Designing a minibinder against a bacterial DUF2249 domain-containing protein

The target is a DUF2249 domain-containing protein from bacteria, with this sequence: MTDDVRERLDVRPVAPSQRYDRIIGVYESLETGQAMELVVDHDPTCMYYTLEATRGRDAFAFDYLDRGPRVWRVRVRKLRDVETRDPFGVAD

The starting minibinder has this sequence: SSPAEVLIRVQLDKAKEVRRFVKKHVKDKKIIKILNEIIAVLEDKKMKRRKQVRELKRLFKELAEEFEKYDIPELDPFGADIGFIAQAIGN

This is the structural model for those sequences.
């Protein structure tokens, strides 16, 4: 069965402070319709809410492939190519 | 709920979870103090949003830097979430 994932990113060996840039960098590299698979060591709710706030709910899909407890796998698909938003509305 | 309100709730829940863990297992007074400040900013209903964001950006960055000093695998998920929040606010 064909996996629609363009890129698989396992951040478990990645230093915590570097994970944002790696994850968001891969997500931004996706063309509309492409997906990434994220492998992490905990529930990636921070990524979900960050994408929701900065791109909107309709811009991406977020599907759990494995719900832990030790290994979490999520398929994140870019549905629309939207500009990043400031969710707080305070950027100068 | 607006995107900002959702993110504030996520940050508050995470900060309280991390504070509980640090009080029990790490017992670092500086980290606990930063977490208390973060929680106070997030719960302050009177603070203007621009000031709130500025304070949170500073405090989450400081917290992430303090967490970098520890090499305890059990802290990695917390450090990752804290760093993620700090970068998201900063951008």
């Amino acid at each position: 069965m064909t996996d629609d994932v363009r890129e698989r990113l396992d951040v478990r060996p990645v230093a915590p402070s570097q994970r944002y840039d790696r994850i968001i960098g891969v997500y931004e590299s996706l063309e509309t319709g492409q997906a990434m698979e994220l492998v992490v060591d905990h529930d990636p709710t921070c990524m979900y809410y960050t994408l929701e706030a900065t791109r909107g709910r309709d811009a991406f899909a977020f599907d759990y492939l494995d719900r832990g407890p030790r290994v979490w796998r999520v398929r994140v698909r870019k549905l629309r190519d939207v500009e990043t938003r400031d969710p707080f509305g305070v950027a100068d | 709920s607006s995107p900002a309100e959702v993110l504030i709730r996520v940050q508050l829940d995470k900060a309280k979870e991390v504070r509980r863990f640090v009080k029990k297992h790490v017992k670092d007074k500086k980290i606990i103090k930063i977490l208390n400040e973060i929680i106070a900013v997030l719960e302050d209903k009177k603070m203007k949003r621009r000031k709130q964001v500025r304070e949170l950006k500073r405090l989450f960055k400081e917290l992430a830097e303090e967490f970098e000093k520890y090499d305890i695998p059990e802290l990695d998920p917390f450090g990752a979430d804290i760093g993620f929040i700090a970068q998201a606010i900063g951008n």

Every structure and outcome here is a computed prediction, and none comes from an assay.

Which better describes the Val53Ile and Ala88Ile variant: a stronger predicted binder than the starting design, or a weaker one? A weaker one. Val53, in the binder's third helix, rests against Phe88 and Val90 in a target loop, and isoleucine keeps only Phe88. In the fourth helix, binder position 88 trades the target's Tyr20 for Thr50. The binder's Ile8, Arg49 and Arg50 also lose packing against the loop. The extra bulk may unsettle a close fit, though we cannot say which swap is responsible. The starting design remains the running best.

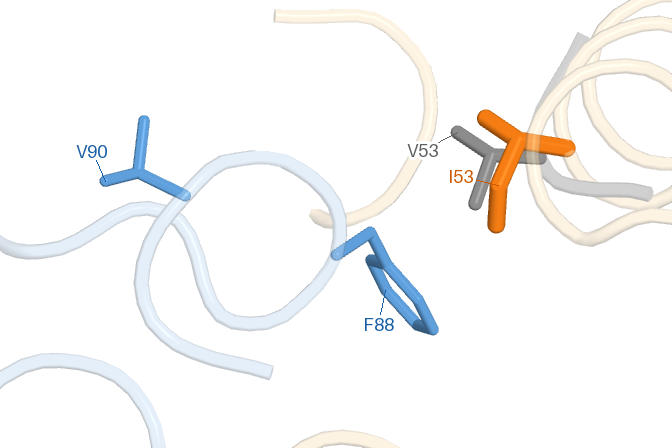
Val53Ile beside the target's Phe88 and Val90, with the old side chain in gray, the new one in orange and target residues in blue. These views use one predicted model apiece and draw its polar contacts as dashes; the discussion ignores those that don't recur across predictions.

Does Ala80Trp represent an improvement in predicted binding? No, a regression. Ala80, in the binder's fourth helix, lies against the target's Pro16 and Arg19. Tryptophan keeps both and reaches Ile23, His42 and Pro44, but the binder's Gln87 loses its hydrogen bond to the target's Asp21. Touching more of the target is no guarantee of fitting it, and so large a ring may nudge the helix out of place. Alanine stays.

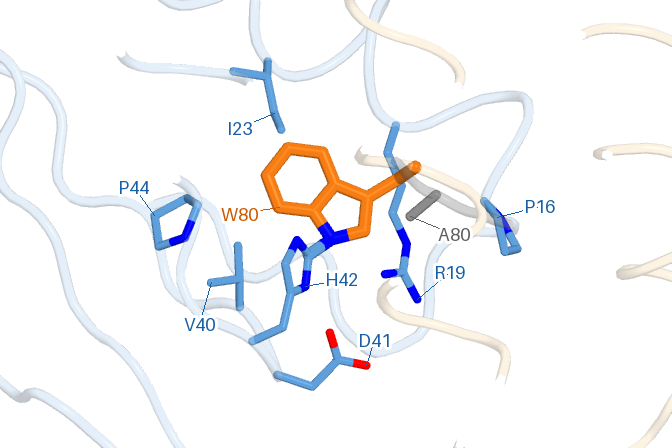
Ala80Trp with the target's Pro16, Arg19, Ile23, His42 and Pro44.

Does Leu7Pro reduce predicted binding? Yes, it reduces it. Leu7, in the binder's first helix, spans Tyr49 and Ala53 on a target helix and Pro87 and Phe88 on the loop. With proline, no reliable bound arrangement emerges. Proline lacks both leucine's reach and the backbone hydrogen that a helix uses for bonding, and either could matter. We keep leucine.

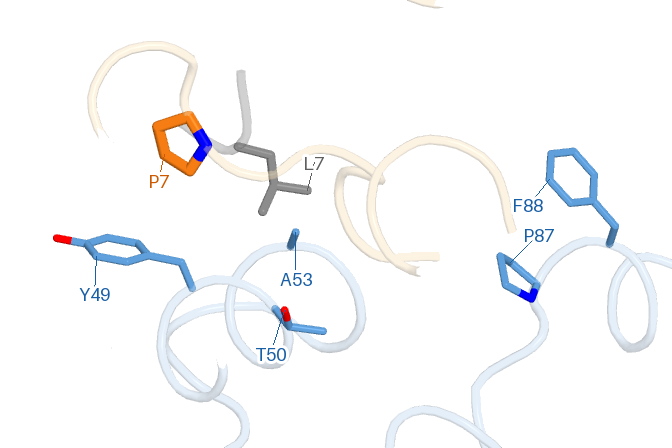
Leu7Pro with the target's Tyr49, Ala53, Pro87 and Phe88.

Is predicted binding diminished in the Leu7Gly variant? Yes, greatly, and again the binder's placement is uncertain. Glycine offers no side chain to the hydrophobic patch that leucine covers, and it makes a helix more flexible. Taken with proline, it suggests that this position needs a substantial nonpolar side chain on a steady helix. The swap is dropped.

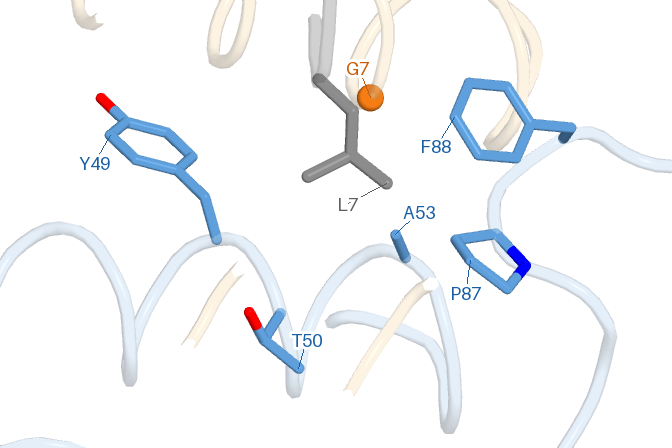
Leu7Gly with the target's Tyr49, Ala53, Pro87 and Phe88.

Is the Glu68Gln variant predicted to bind more strongly than the running best, or more weakly? More weakly. Glu68, in the binder's third helix, forms a hydrogen bond with the target's Ser17, whereas glutamine only grazes that serine. The side chains are similar in size, but a charged carboxylate is the stronger acceptor, which may explain the difference. Glutamate remains.

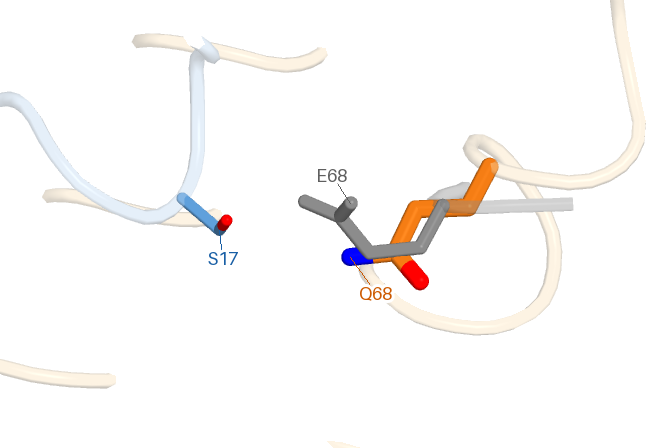
Glu68Gln beside the target's Ser17.

Does Ala4Met improve predicted binding? No, it sets it back. Ala4, near the start of the binder's first helix, sits against the target's Phe88, and methionine extends to Pro87 as well. The binder's Ile89 gains contact with Phe88, while its Val53 loses the target's Val90. The longer side chain seems to rearrange the packing around the loop without bettering it, so alanine is retained.

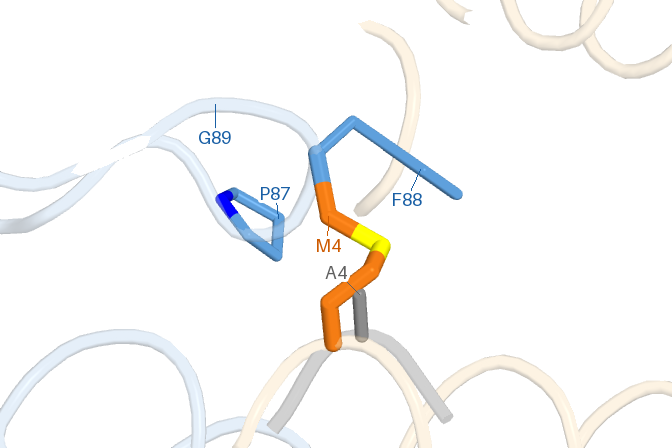
Ala4Met with the target's Pro87, Phe88 and Gly89.

Do Val6Trp and Arg49Met together reduce predicted binding? Yes, sharply. In the running best, the first helix's Val6 leans on the target's Tyr49, and the third helix's Arg49 lies along the target's Phe88 and Val90. The variant has no dependable pose from which to read new contacts. One swap adds much bulk and the other removes a charge, and this round cannot separate their effects. Neither is kept.

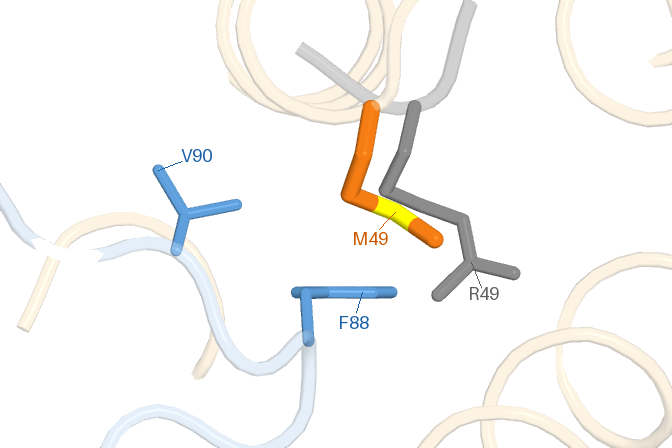
Arg49Met beside the target's Phe88 and Val90.

Is predicted binding diminished by Ala86Leu? No, it is enhanced. Neither residue at this position in the binder's fourth helix makes steady contact with the target. Elsewhere, the binder's Ile89 gains packing with the target's Phe88, while the hydrogen bonds from Glu68 to the target's Ser17 and from Gln87 to its Asp21 disappear. These contacts do not clearly explain the gain, though leucine might help seat the helix within the binder. This variant becomes the running best.

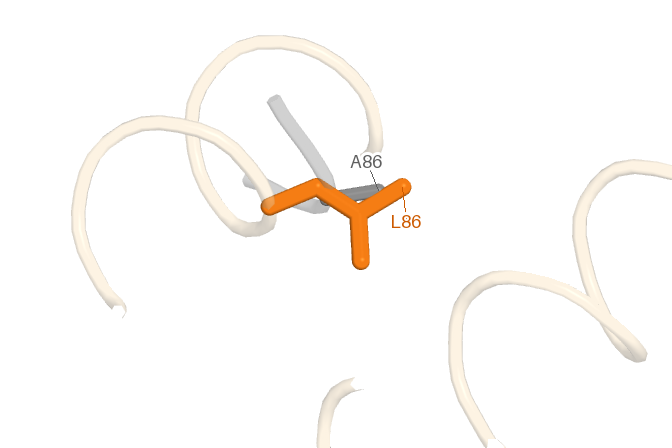
Ala86Leu, with no target residue close enough to be drawn.

Which describes the Phe84Pro variant: a stronger predicted binder than the running best, or a weaker one? A much weaker one. The binder's Phe84 reaches from the fourth helix into a largely hydrophobic pocket formed by the target's Tyr20, Ile23, Cys46, Met47 and Thr50. Proline keeps only Tyr20 and Thr50, and the binder's Ala80 leaves the target's Pro16. The binder's Asp76 gains a salt bridge with the target's Arg19 but also nears the like-charged Asp41. An underfilled pocket and a distorted helix probably both contribute. Phenylalanine stays.

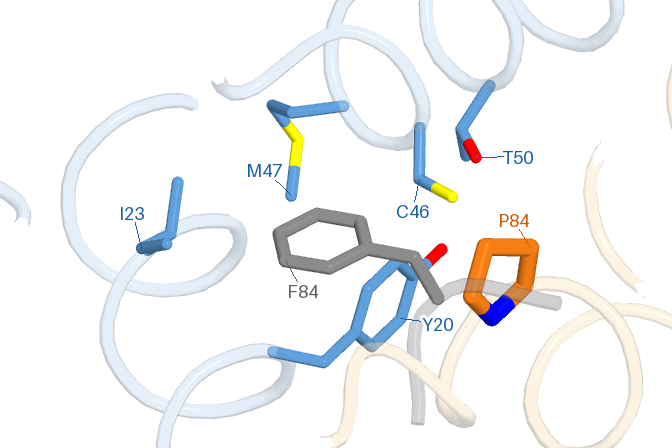
Phe84Pro with the target's Tyr20, Ile23, Cys46, Met47 and Thr50.

Does Val6Trp on its own represent an improvement in predicted binding? No, a large regression. Where the binder's valine fits against the target's Tyr49, tryptophan leaves the complex without a trustworthy pose, perhaps because its ring is too large for the space. This swap could therefore account for the earlier result with Arg49Met, whose own effect remains unknown. We keep valine.

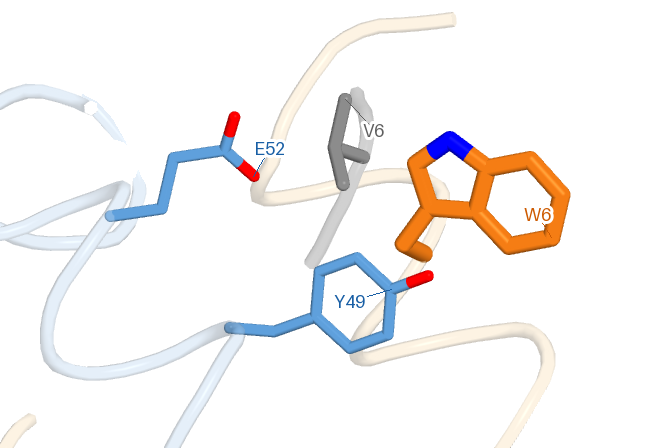
Val6Trp beside the target's Tyr49 and Glu52.

Do Leu7Ile and Glu68Asp reduce predicted binding? Yes, by a wide margin. Isoleucine holds the target's Ala53 and Phe88 but gives up Tyr49 and Pro87, and the binder's Pro3 slips off Ala53. Aspartate only brushes the target's Ser17, as glutamate does in the running best. The visible losses point toward position 7, where isoleucine branches closer to the backbone than leucine, but the paired swaps leave that an inference. Both are discarded.

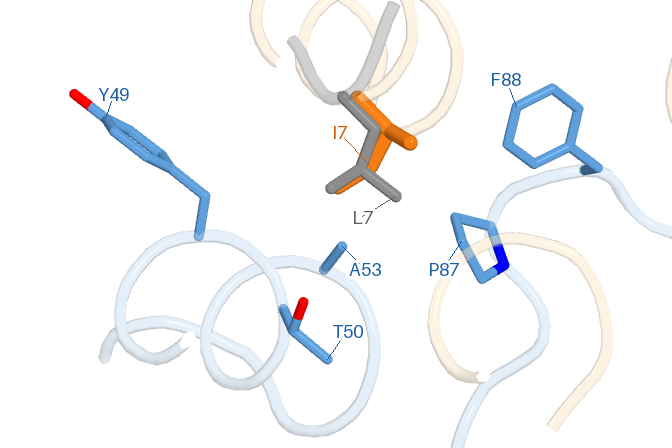
Leu7Ile with the target's Tyr49, Ala53, Pro87 and Phe88.

Is predicted binding diminished in the Ala4Val variant? Yes, severely. Like methionine, valine adds the target's Pro87 to the contact with Phe88, and the binder's Pro3 now meets the target's Glu52. But the binder's Leu7 loses Ala53 and Pro87, and its Ile8 loses Phe88. Both larger residues at position 4 fare worse than alanine, which suggests that a small one lets its neighbors settle against the target. Alanine stays.

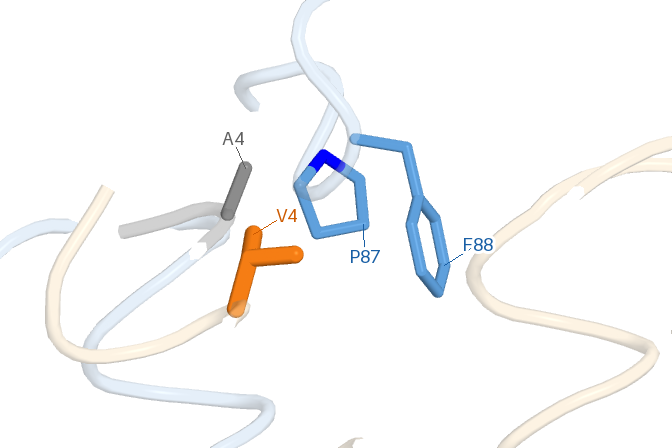
Ala4Val beside the target's Pro87 and Phe88.

Is the variant with Val18Ala and Gly79Ala a stronger predicted binder than the running best, or a weaker one? A stronger binder. Position 18, in the binder's first helix, has no lasting target contact before or after. In the fourth helix, Gly79 hardly reaches the target's Pro16, whereas alanine's methyl group rests against that nonpolar ring. Alanine also favors a helix more than glycine or valine does, so either swap could contribute. Both enter the running best.

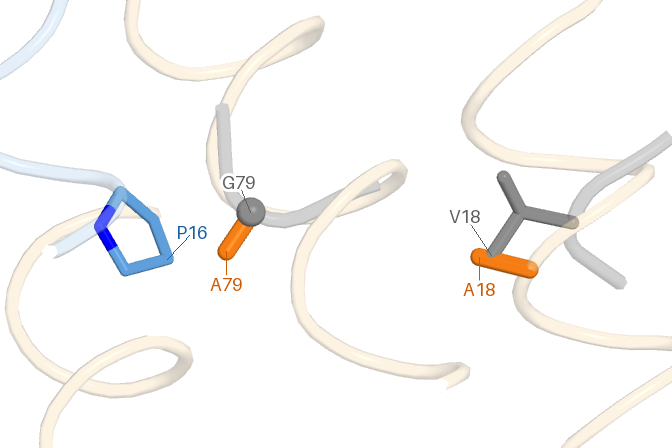
Gly79Ala and Val18Ala, with the target's Pro16.

Does Gln11Tyr represent an improvement in predicted binding? Yes, an improvement. Gln11, in the binder's first helix, has no steady partner on the target, and tyrosine only skims Cys46 and Phe88. More changes around it. The binder's Lys14 gains a hydrogen bond to the target's Thr45, its Leu7 packs against Phe88, and its Arg49 against Val90. Meanwhile the fourth helix's Asp81, Ile85 and Ala88 lose packing with the target's His42, Cys46 and Tyr20, respectively. The benefit may come indirectly, from how the ring settles the helices. Tyr11 is carried forward.

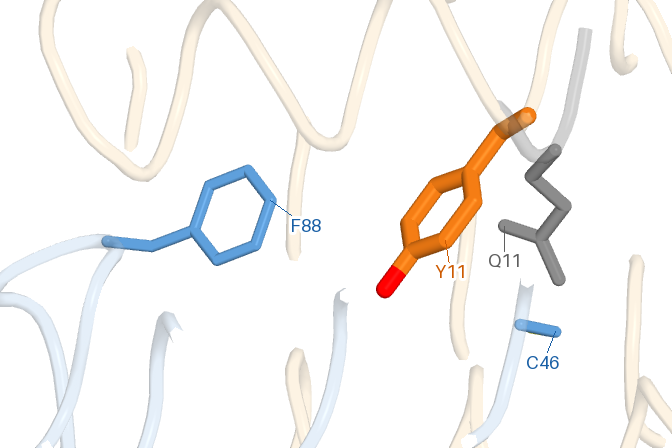
Gln11Tyr near the target's Cys46 and Phe88.

Do Gln87His and Ile89Leu reduce predicted binding? No, they increase it. Both lie near the end of the binder's fourth helix. Gln87 simply rests on the target's Tyr20, while histidine keeps that packing and forms hydrogen bonds with Tyr20 and Arg55, as suits a ring that can both donate and accept. Leucine touches the target's Phe88 as isoleucine does, and the binder's Phe84 loses the target's Ile24. The new bonds are a plausible source of the gain, but the credit belongs to the pair, and both join the running best.

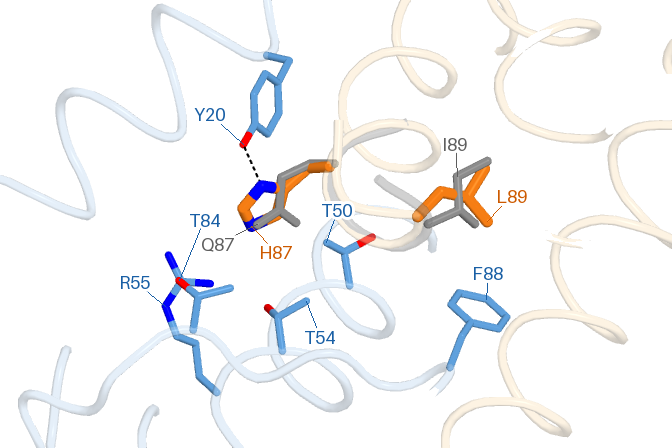
Gln87His and Ile89Leu with the target's Tyr20, Arg55 and Phe88.

Is predicted binding diminished in the Asp76Glu variant? No, it is essentially undiminished. Both acids, in the binder's fourth helix, lie against the target's Pro16. The longer glutamate also approaches the target's negatively charged Asp41, apparently at little net cost. With nothing gained, aspartate stays.

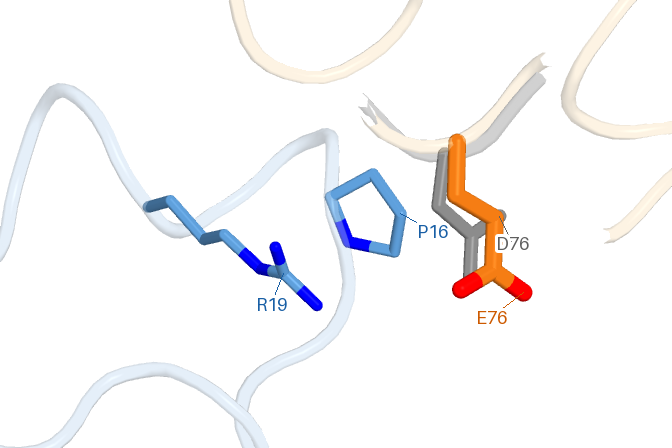
Asp76Glu with the target's Pro16 and Arg19.

Is the Val10His variant predicted to bind more strongly than the running best, or more weakly? Neither; it comes out about equivalent. Val10, in the binder's first helix, touches the target's Tyr49, and histidine adds Thr45 and Cys46. However, the binder's Lys14 loses both its hydrogen bond to Thr45 and its packing with Cys46. One residue seems to take over the other's ground, and the running best keeps valine.

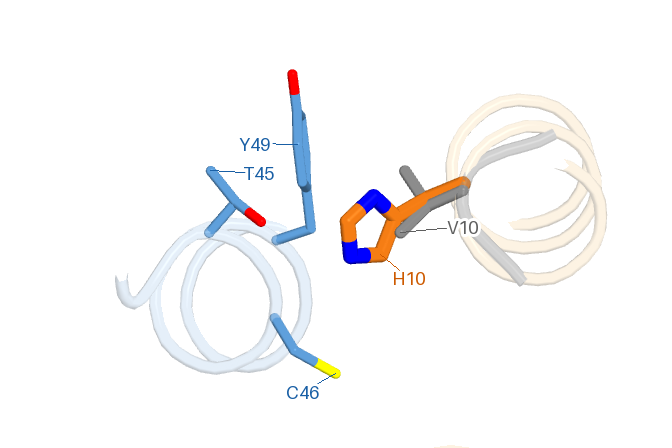
Val10His with the target's Thr45, Cys46 and Tyr49.

Does Leu89Val improve predicted binding? No, it is a regression. Valine still touches the target's Phe88, and the binder's Phe84 regains the target's Ile24, but its His87 loses the hydrogen bond to the target's Arg55. A shorter side chain, branched near the backbone, may shift this end of the helix enough to break that bond. Leucine is retained.

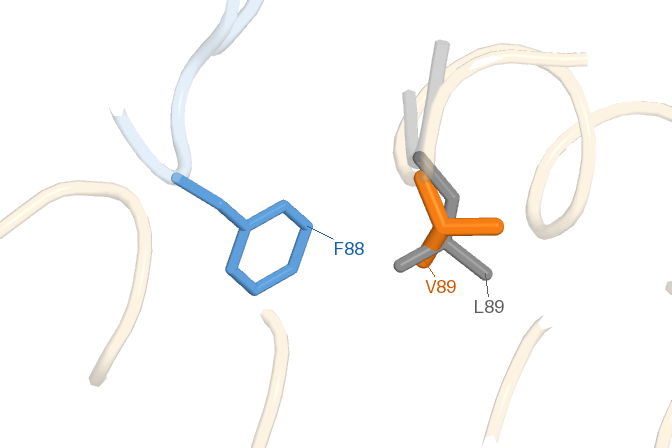
Leu89Val beside the target's Phe88.

Do Phe84Ile and His87Arg reduce predicted binding? No, it holds about level. Isoleucine keeps the target's Tyr20, Met47 and Thr50 and exchanges Ile23 for Cys46. Arginine still lies against Tyr20, replacing histidine's hydrogen bonds with a salt bridge to the target's Asp21. The binder's Tyr11 and Asp81 gain packing, while its Lys14 loses the target's Cys46 and its Glu68 loses the bond to Ser17. Each swap may be tolerated, or one may offset the other. The running best is unchanged.

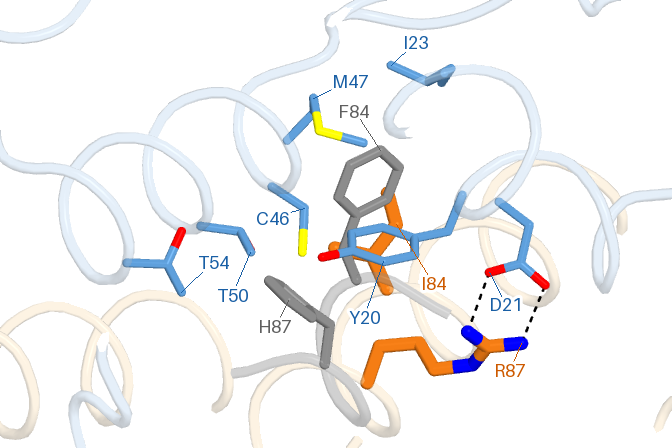
Phe84Ile and His87Arg with the target's Tyr20, Asp21, Ile23, Cys46, Met47 and Thr50.

The best design overall carries Gln11Tyr, Val18Ala, Gly79Ala, Ala86Leu, Gln87His and Ile89Leu. It is predicted to bind far better than the starting design, with a confidently modelled interface, and its sequence is: SSPAEVLIRVYLDKAKEARRFVKKHVKDKKIIKILNEIIAVLEDKKMKRRKQVRELKRLFKELAEEFEKYDIPELDPFAADIGFILHALGN

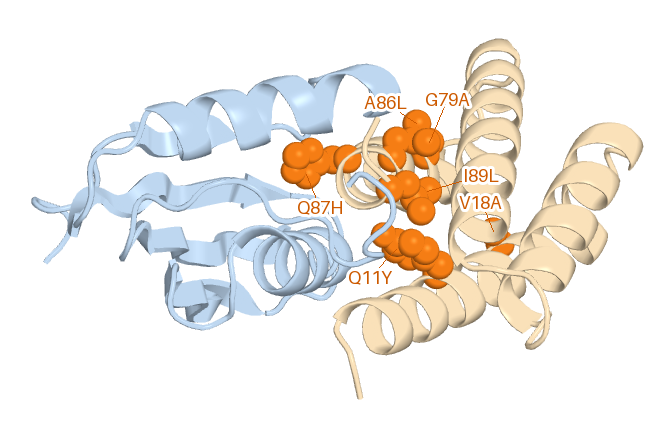
The whole final complex, with the target in pale blue, the binder in pale orange and side chains that differ from the start as orange spheres.

So what does this target want from a binder? The predictions favor close nonpolar packing in two regions. Around the target's Tyr49, Ala53 and the loop bearing Pro87, Phe88 and Val90, they favor leucine at binder position 7, a small alanine at 4, a compact valine at 6, and leucine over valine at 89, with Ile8, Arg49 and Val53 also lining the loop. In the pocket among the target's Tyr20, Ile23, Met47 and Thr50, they favor a sizable hydrophobic residue at binder position 84: phenylalanine, or perhaps isoleucine, tested only alongside Arg87. Small alanines at 79 and 80 suit the neighboring surface at the target's Pro16.

Around that packing, the favored design places hydrogen bonds from its His87 to the target's Tyr20 and Arg55, from Asp81 to His42, from Lys14 to Thr45, from Arg50 to the backbone of Val90, and, less consistently, from Glu68 to Ser17. The predictions also favor Tyr11 and Leu86, which have little or no direct contact. They disfavor proline at binder positions 7 and 84, glycine at 7, and added bulk at 4, 6 and 80, even where the larger side chain touches more of the target.